# Substitutions in a minibinder against a DUF1840 protein

The target was a DUF1840 domain-containing protein from Burkholderiaceae.

Target sequence: MIHQFQTKNAAPVIMLDDLTHRIFNAIGRPFENQGIFLPEQIPGYIERLQAAINAEQNSATSSSASDDDDQSAGLSPLGRRAYPFLELLRRAQESQEPVIWGT

Starting binder sequence: SRLLRAVVEEFKNDVGKLITEIVKMGDSRKTSLRKFEKYFKMLVAQPALFGGSVSKRLARRFRETVERENLFGKFEKLLKKRLAEAEAANNQ

The two are predicted to dock like this:
């Protein structure tokens, strides 16, 4: 299933089922094929998603510390894959706009 | 670099899944190819990287790699093959 997430004044973000379900689990929101994030909810979702990204990075730290040659050694696969969605949430927060999908 | 290679491989994996989803939709060949082009362009345009100056440079290199390797053409060919296989199966 392809999911398209939108907010006013930002490019839409598309995600496939595996990443979408991973993100919704991380933010503590049951996934539905359509829905809305109210502006009041978005700061909490950003915080939880960032916390999940940080937690994945911490669990990977020992394996990356031995041979990495740049500051991206702490970047997790979730952090890279979720970045477009996190940017969408941040823009929606800045604009005080909802995020919608499934319409 | 290792990060660029990881981003490109994650993208290729996502495009493979996109093809599977488009085939499942059951549209005509013409419609399926149009949807693939639309969604492929959206995936390329999304920032696939963390924010900051390094992320902007890496996003540019990523897009250059997608173009240089003709990933659109390679995956479009794969989609055409999968659509032909699905059409053949429906004729059974």
């Amino acid at each position: 299933m392809i999911h398209q997430f939108q907010t006013k004044n930002a490019a839409p973000v598309i995600m496939l089922d595996d990443l979408t379900h991973r993100i919704f689990n991380a933010i503590g929101r049951p996934f539905e094929n359509q829905g809305i994030f109210l502006p009041e909810q978005i700061p909490g979702y950003i915080e939880r998603l960032q916390a999940a990204i940080n937690a994945e990075q911490n669990s990977a730290t020992s394996s990356s510390a031995s041979d990495d040659d740049d500051q991206s050694a702490g970047l997790s696969p979730l952090g890279r894959r979720a970045y477009p969605f996190l940017e969408l949430l941040r823009r929606a927060q800045e604009s005080q706009e909802p995020v919608i999908w499934g319409t | 670099s290792r990060l660029l290679r990881a981003v490109v491989e994650e993208f290729k994996n996502d495009v493979g899944k996109l093809i599977t989803e488009i085939v499942k939709m059951g549209d005509s060949r013409k419609t399926s190819l149009r949807k693939f082009e639309k969604y492929f362009k959206m995936l390329v345009a999304q920032p696939a990287l963390f924010g900051g100056s390094v992320s902007k440079r890496l996003a540019r290199r990523f897009r250059e790699t997608v173009e240089r390797e003709n990933l659109f053409g390679k995956f479009e060919k794969l989609l055409k093959k999968r659509l032909a296989e699905a059409e053949a199966a429906n004729n059974q």

All structures and outcomes described here were predicted by computation, and none was confirmed by experiment.

## The binder's first and second helices

The first design combined Asp14Glu and Lys17Leu in helix 1 of the binder, and it was disfavored by the calculation. One substitution lengthened an acidic side chain, and the other replaced a positive charge with a hydrophobic group. Neither this design nor its parent could be placed reliably on the target, so contacts offered no explanation.

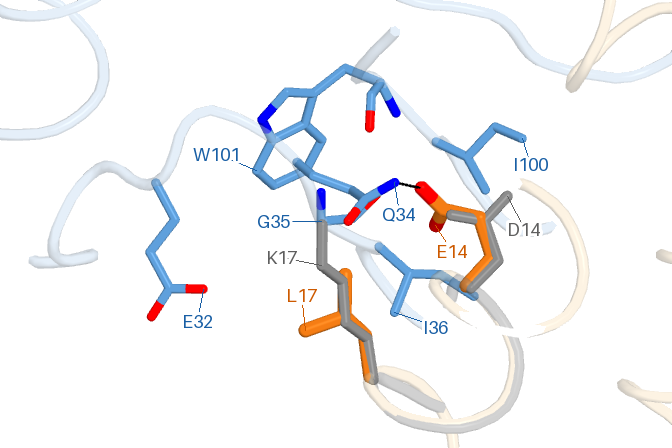
Asp14Glu and Lys17Leu are shown with the old binder overlaid on the new pose, old side chains in gray, new ones in orange, and target residues, including Glu32, Ile36 and Trp101, in blue. Here and below, any dashes link polar atoms that lie close in one sampled model; a bond that most other predictions lack is treated as absent in the text.

Phe50Tyr, in helix 2, weakened the modelled interaction. It added a hydroxyl group to an aromatic ring, but the binding mode remained too uncertain to suggest a cause. The starting sequence remained the parent.

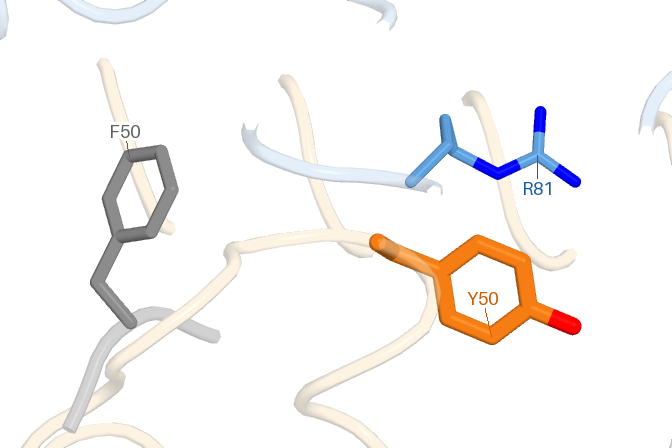
Phe50Tyr is shown near target Arg81, with the old binder superimposed on the new pose.

Leu3Ser, near the beginning of helix 1, was predicted to destabilize the complex and was discarded. Serine is less hydrophobic than leucine and a poorer helix former, although neither property could be linked to a dependable contact.

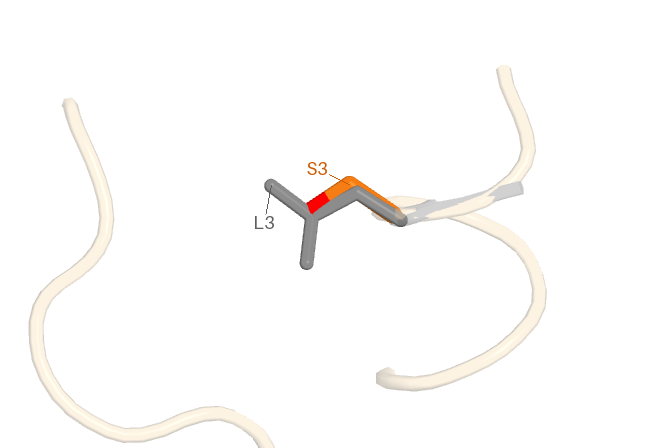
Leu3Ser is shown with the old binder overlaid on the new pose and no target residue near enough to draw.

Pairing Ala6Gln with Lys17Asn left the modelled interaction about the same. Both substitutions put neutral amides on helix 1, and the binder's placement stayed unresolved. Neither was kept.

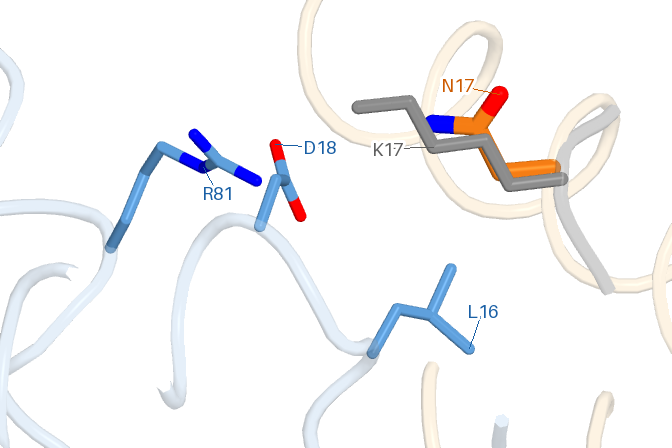
Lys17Asn is shown with target Leu16, Asp18 and Arg81.

Ala6Asp made no appreciable difference to the prediction. The new carboxylate only grazed target Arg80 and formed no salt bridge, which suggested that bringing opposite charges loosely together was not enough. The parent sequence was unchanged.

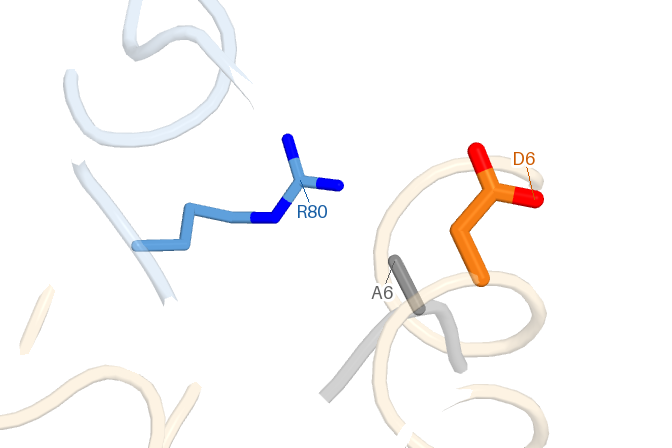
Ala6Asp is shown beside target Arg80.

## Around target Arg80 and Tyr83

Glu10Asp in helix 1 and Leu58Ala in helix 3 were together favored by the calculation. Unlike its parent, this design adopted a defined position on the target. Binder Asp10 formed a salt bridge with target Arg80 and lay against target Arg81, while binder Ala58 made only glancing contact with target Asp69.

Aspartate is one methylene shorter than glutamate and may have held its charge at a better distance from the arginines. Removing the bulky leucine could also have helped, however, and the two effects were not separated. Both substitutions entered the parent sequence.

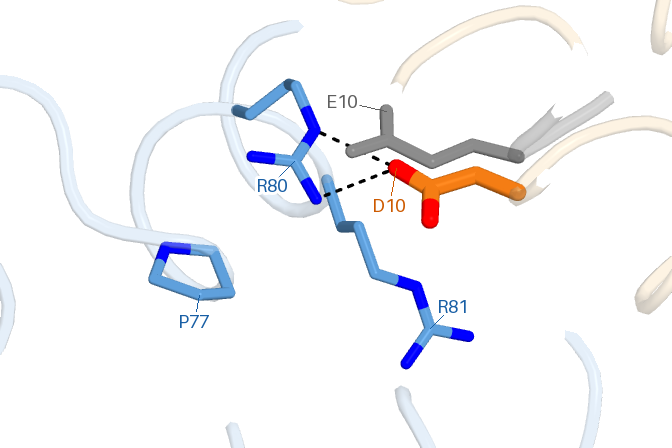
Glu10Asp is shown with target Pro77, Arg80 and Arg81.

The reversal Asp10Glu, combined with Gly51Leu in helix 2, made the modelled interaction much weaker. In the parent, binder Asp10 had paired with target Arg80, and binder Gly51 had brushed target Tyr83. Now no reliable binding mode remained. This was consistent with a preference for aspartate at position 10, but the leucine might also have been responsible. The design was dropped.

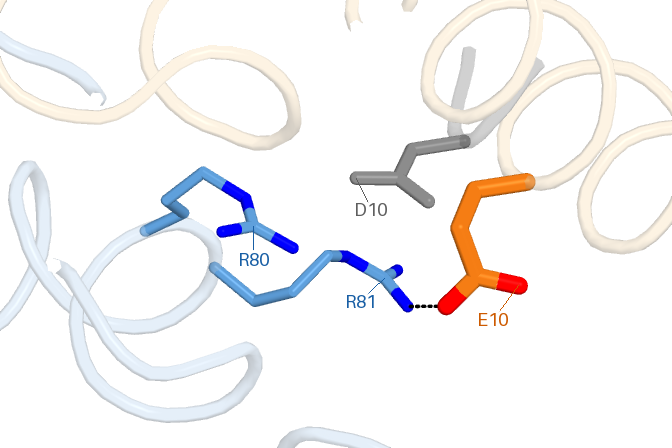
Asp10Glu is shown with target Arg80 and Arg81.

Gly51Gln alone was predicted to stabilize the complex. Like the glycine before it, the glutamine scarcely reached target Tyr83, but elsewhere binder Arg2 gained a salt bridge with target Asp68. Replacing a flexible glycine with a polar helix former may have adjusted how the binder sat. Leucine also favors helices, but any such benefit in the preceding design could have been masked by Asp10Glu. Gln51 was carried forward.

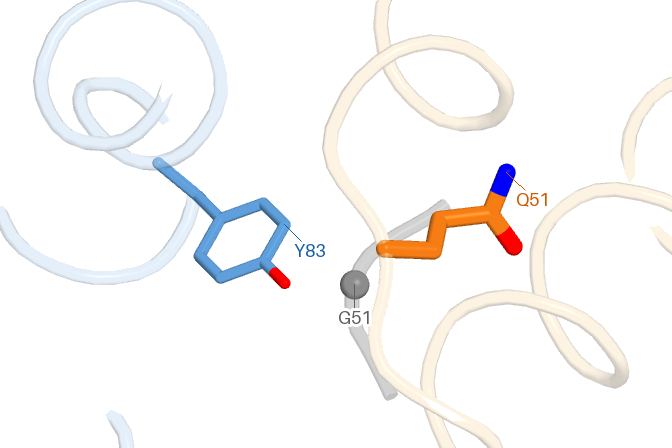
Gly51Gln is shown next to target Tyr83.

## Helix 2 and the margins of the interface

A design containing Leu4Arg and Gln46Arg was strongly disfavored and was not retained. Binder Leu4 had made no consistent contact, whereas binder Gln46 had rested against target Val13 and Pro84 and hydrogen-bonded to the backbone of target Ile14. With both arginines present, the binder's position became uncertain. A long, charged side chain was plausibly a poor replacement for an amide bonded to a target strand, although Leu4Arg may also have disturbed the binder's fold.

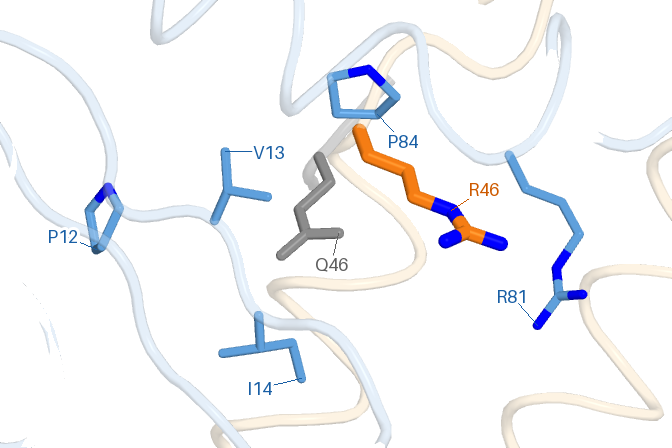
Gln46Arg is shown among target Pro12, Val13, Ile14, Arg81 and Pro84.

With Pro47Ala, the modelled interaction became much stronger. Neither proline nor alanine maintained contact with the target, so the effect appeared to be indirect. New packing arose between binder Met25 and target Ile2, binder Leu49 and target Tyr83, and binder Phe50 and target Arg80, while binder Ala6 lost its contact with that arginine.

Proline restricts the backbone and lacks the amide hydrogen needed for helical hydrogen bonding. Alanine probably allowed helix 2 to take a shape that presented its hydrophobic side chains better. Ala47 joined the parent sequence.

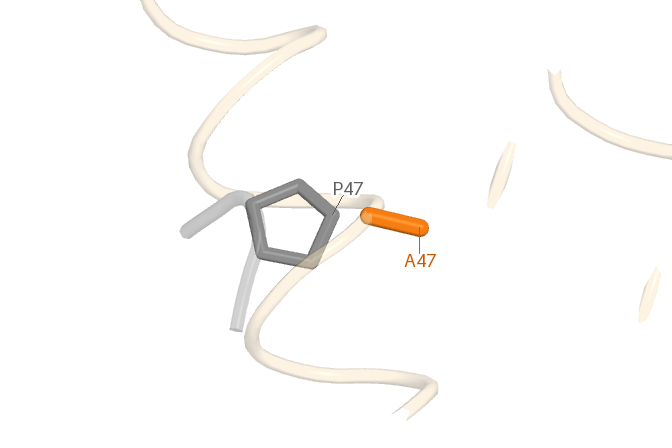
Pro47Ala is shown with no target residue close enough to draw.

Arg2Lys was essentially neutral in the calculation. Binder Arg2, which in this parent lay against target Asp67, gave way to a lysine with no persistent partner. Binder Glu21 also ceased to sit near the like charge of target Asp17. These changes may have been minor or may have offset each other, and Arg2 stayed.

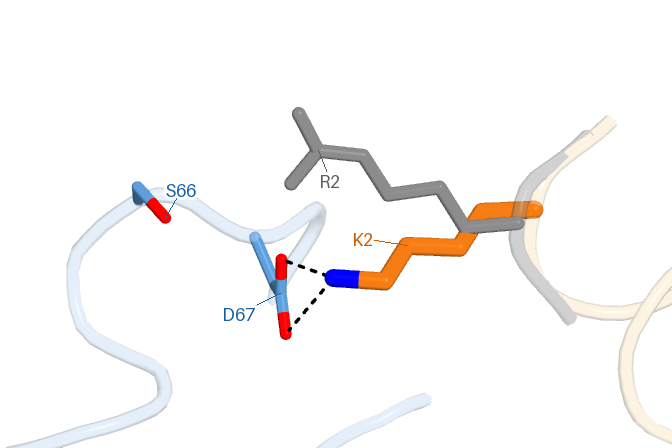
Arg2Lys is shown with target Ser66 and Asp67.

Together, Leu43Pro and Ser53Gln were predicted to destabilize the complex severely. Local contacts survived, with binder position 43 still against target Ile14 and position 53 against target Tyr83. Farther away, binder Met25 lost its packing with target Ile2, and binder Asp14 and Glu21 drew away from target Asp18 and Asp17, respectively.

Separating like charges should ordinarily help, so these changes may instead have signalled a displaced helix 1. Distortion of helix 2 by proline was a likely cause, though Gln53 could not be excluded. Both substitutions were rejected.

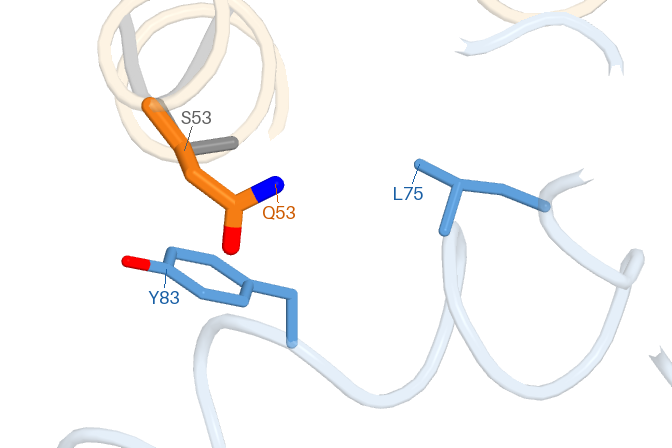
Ser53Gln is shown with target Leu75 and Tyr83.

The calculation disfavored Val54Thr, and valine was retained. Neither residue engaged the target consistently, yet binder Leu49 lost contact with target Pro84, and binder Phe50 with target Arg80 and Tyr83. Binder Ala6 regained its contact with target Arg80. Threonine resembles valine in shape, so its polar hydroxyl may have unsettled the packing that supported this part of helix 2.

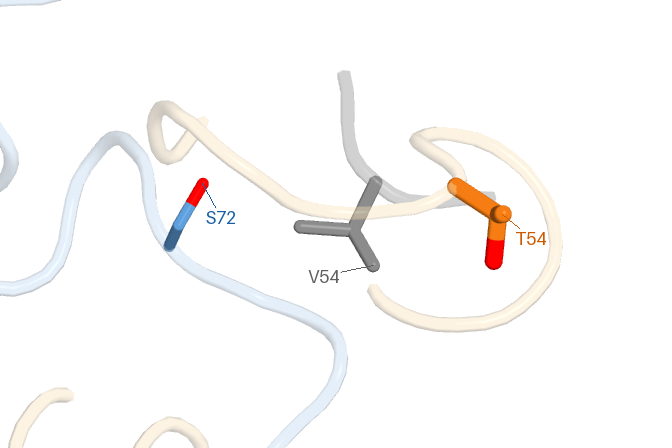
Val54Thr is shown near target Ser72.

Tyr39Phe left the predicted stability about where it had been. Either ring packed against target Ile2 and Ile14, implying that the hydroxyl contributed little on this hydrophobic surface. The parent kept its tyrosine.

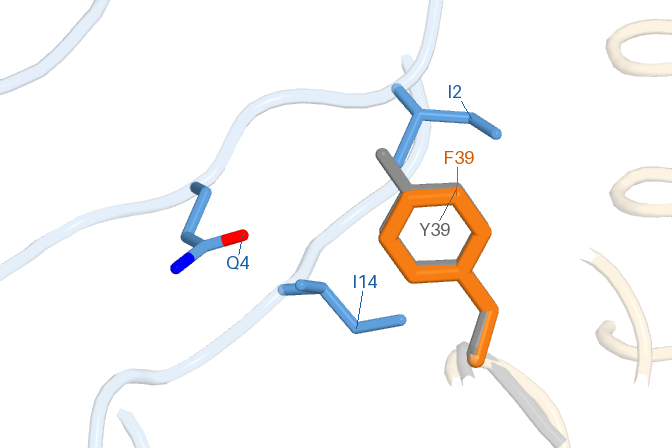
Tyr39Phe is shown with target Ile2, Gln4 and Ile14.

## Helix 1 and the target's amino terminus

Thr20Lys had little effect on the modelled interaction and was not adopted. Neither side chain made lasting contact with the target, which probably explained why the added charge was tolerated.

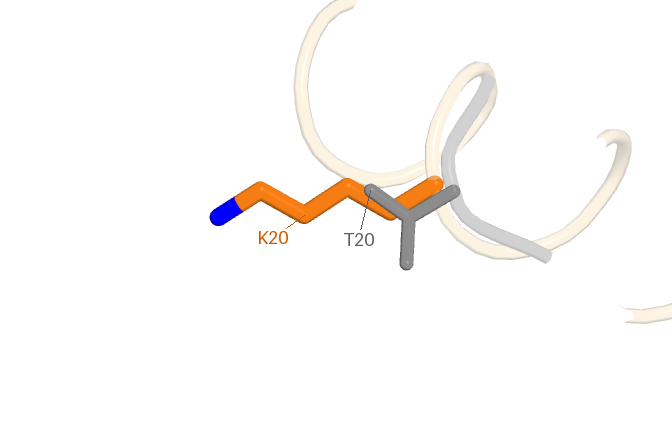
Thr20Lys is shown with no target residue within drawing range.

Glu21Tyr greatly weakened the modelled interaction. Binder Glu21 had packed against target Met1 and Ile2 and hydrogen-bonded to the Met1 backbone, despite lying near target Asp17. Tyrosine preserved that packing, reached target Leu16 and removed the charge repulsion, but it lost the hydrogen bond.

In helix 2, binder Leu49 also parted from target Pro84, and binder Phe50 from target Arg80 and Tyr83. The hydrogen bond may have helped align the whole binder, or the bulky ring may have shifted it. Glu21 was retained.

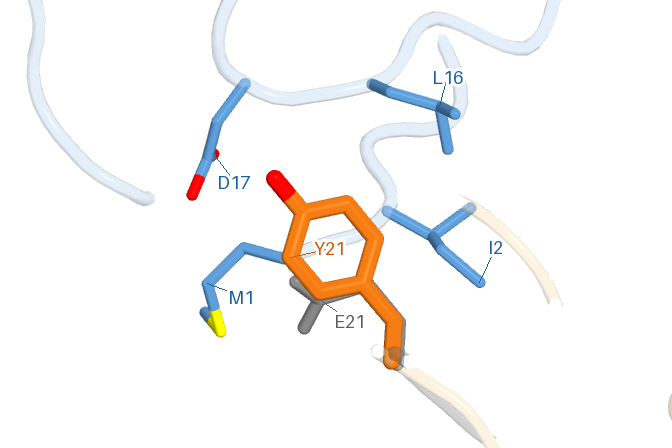
Glu21Tyr is shown with target Met1, Ile2, Leu16 and Asp17.

## The interface as a whole

The best design carried Glu10Asp, Pro47Ala, Gly51Gln and Leu58Ala. The calculation favored it by a wide margin over the starting sequence, and its interface was predicted with confidence.

Final binder sequence: SRLLRAVVEDFKNDVGKLITEIVKMGDSRKTSLRKFEKYFKMLVAQAALFQGSVSKRAARRFRETVERENLFGKFEKLLKKRLAEAEAANNQ

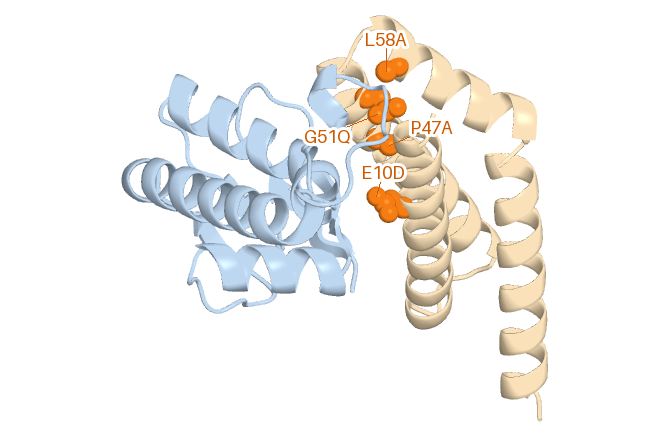
The final complex is shown with the target in pale blue, the binder in pale orange, and side chains that differ from the start as orange spheres.

The predictions favored a binder that covered two largely hydrophobic areas. Binder Leu18, Met25, Tyr39, Met42 and Leu43 met the surface formed by target Ile2, Pro12 and Ile14, with phenylalanine serving about equally well at position 39. Binder Leu49, Phe50 and the small, polar Ser53 gathered around target Tyr83.

Polar side chains completed the modelled interface. Binder Glu21 and Gln46 hydrogen-bonded to the target backbone, acidic binder Asp10 and Asp14 paired with target Arg80 and Arg81, and basic binder Lys17 paired with target Asp18. Most of these roles were inferred from contacts and were not tested singly.

Away from the main contacts, the calculation preferred alanine to proline at binder position 47, glutamine to glycine at 51, and valine to threonine at 54. It argued against tyrosine at 21 and, less certainly because they came in paired substitutions, against glutamate at 10, proline at 43 and arginine at 46. Overall, the predictions favored preserving the hydrogen bonds to the target backbone and the complementary charges, while giving helix 2 residues likely to support its hydrophobic face.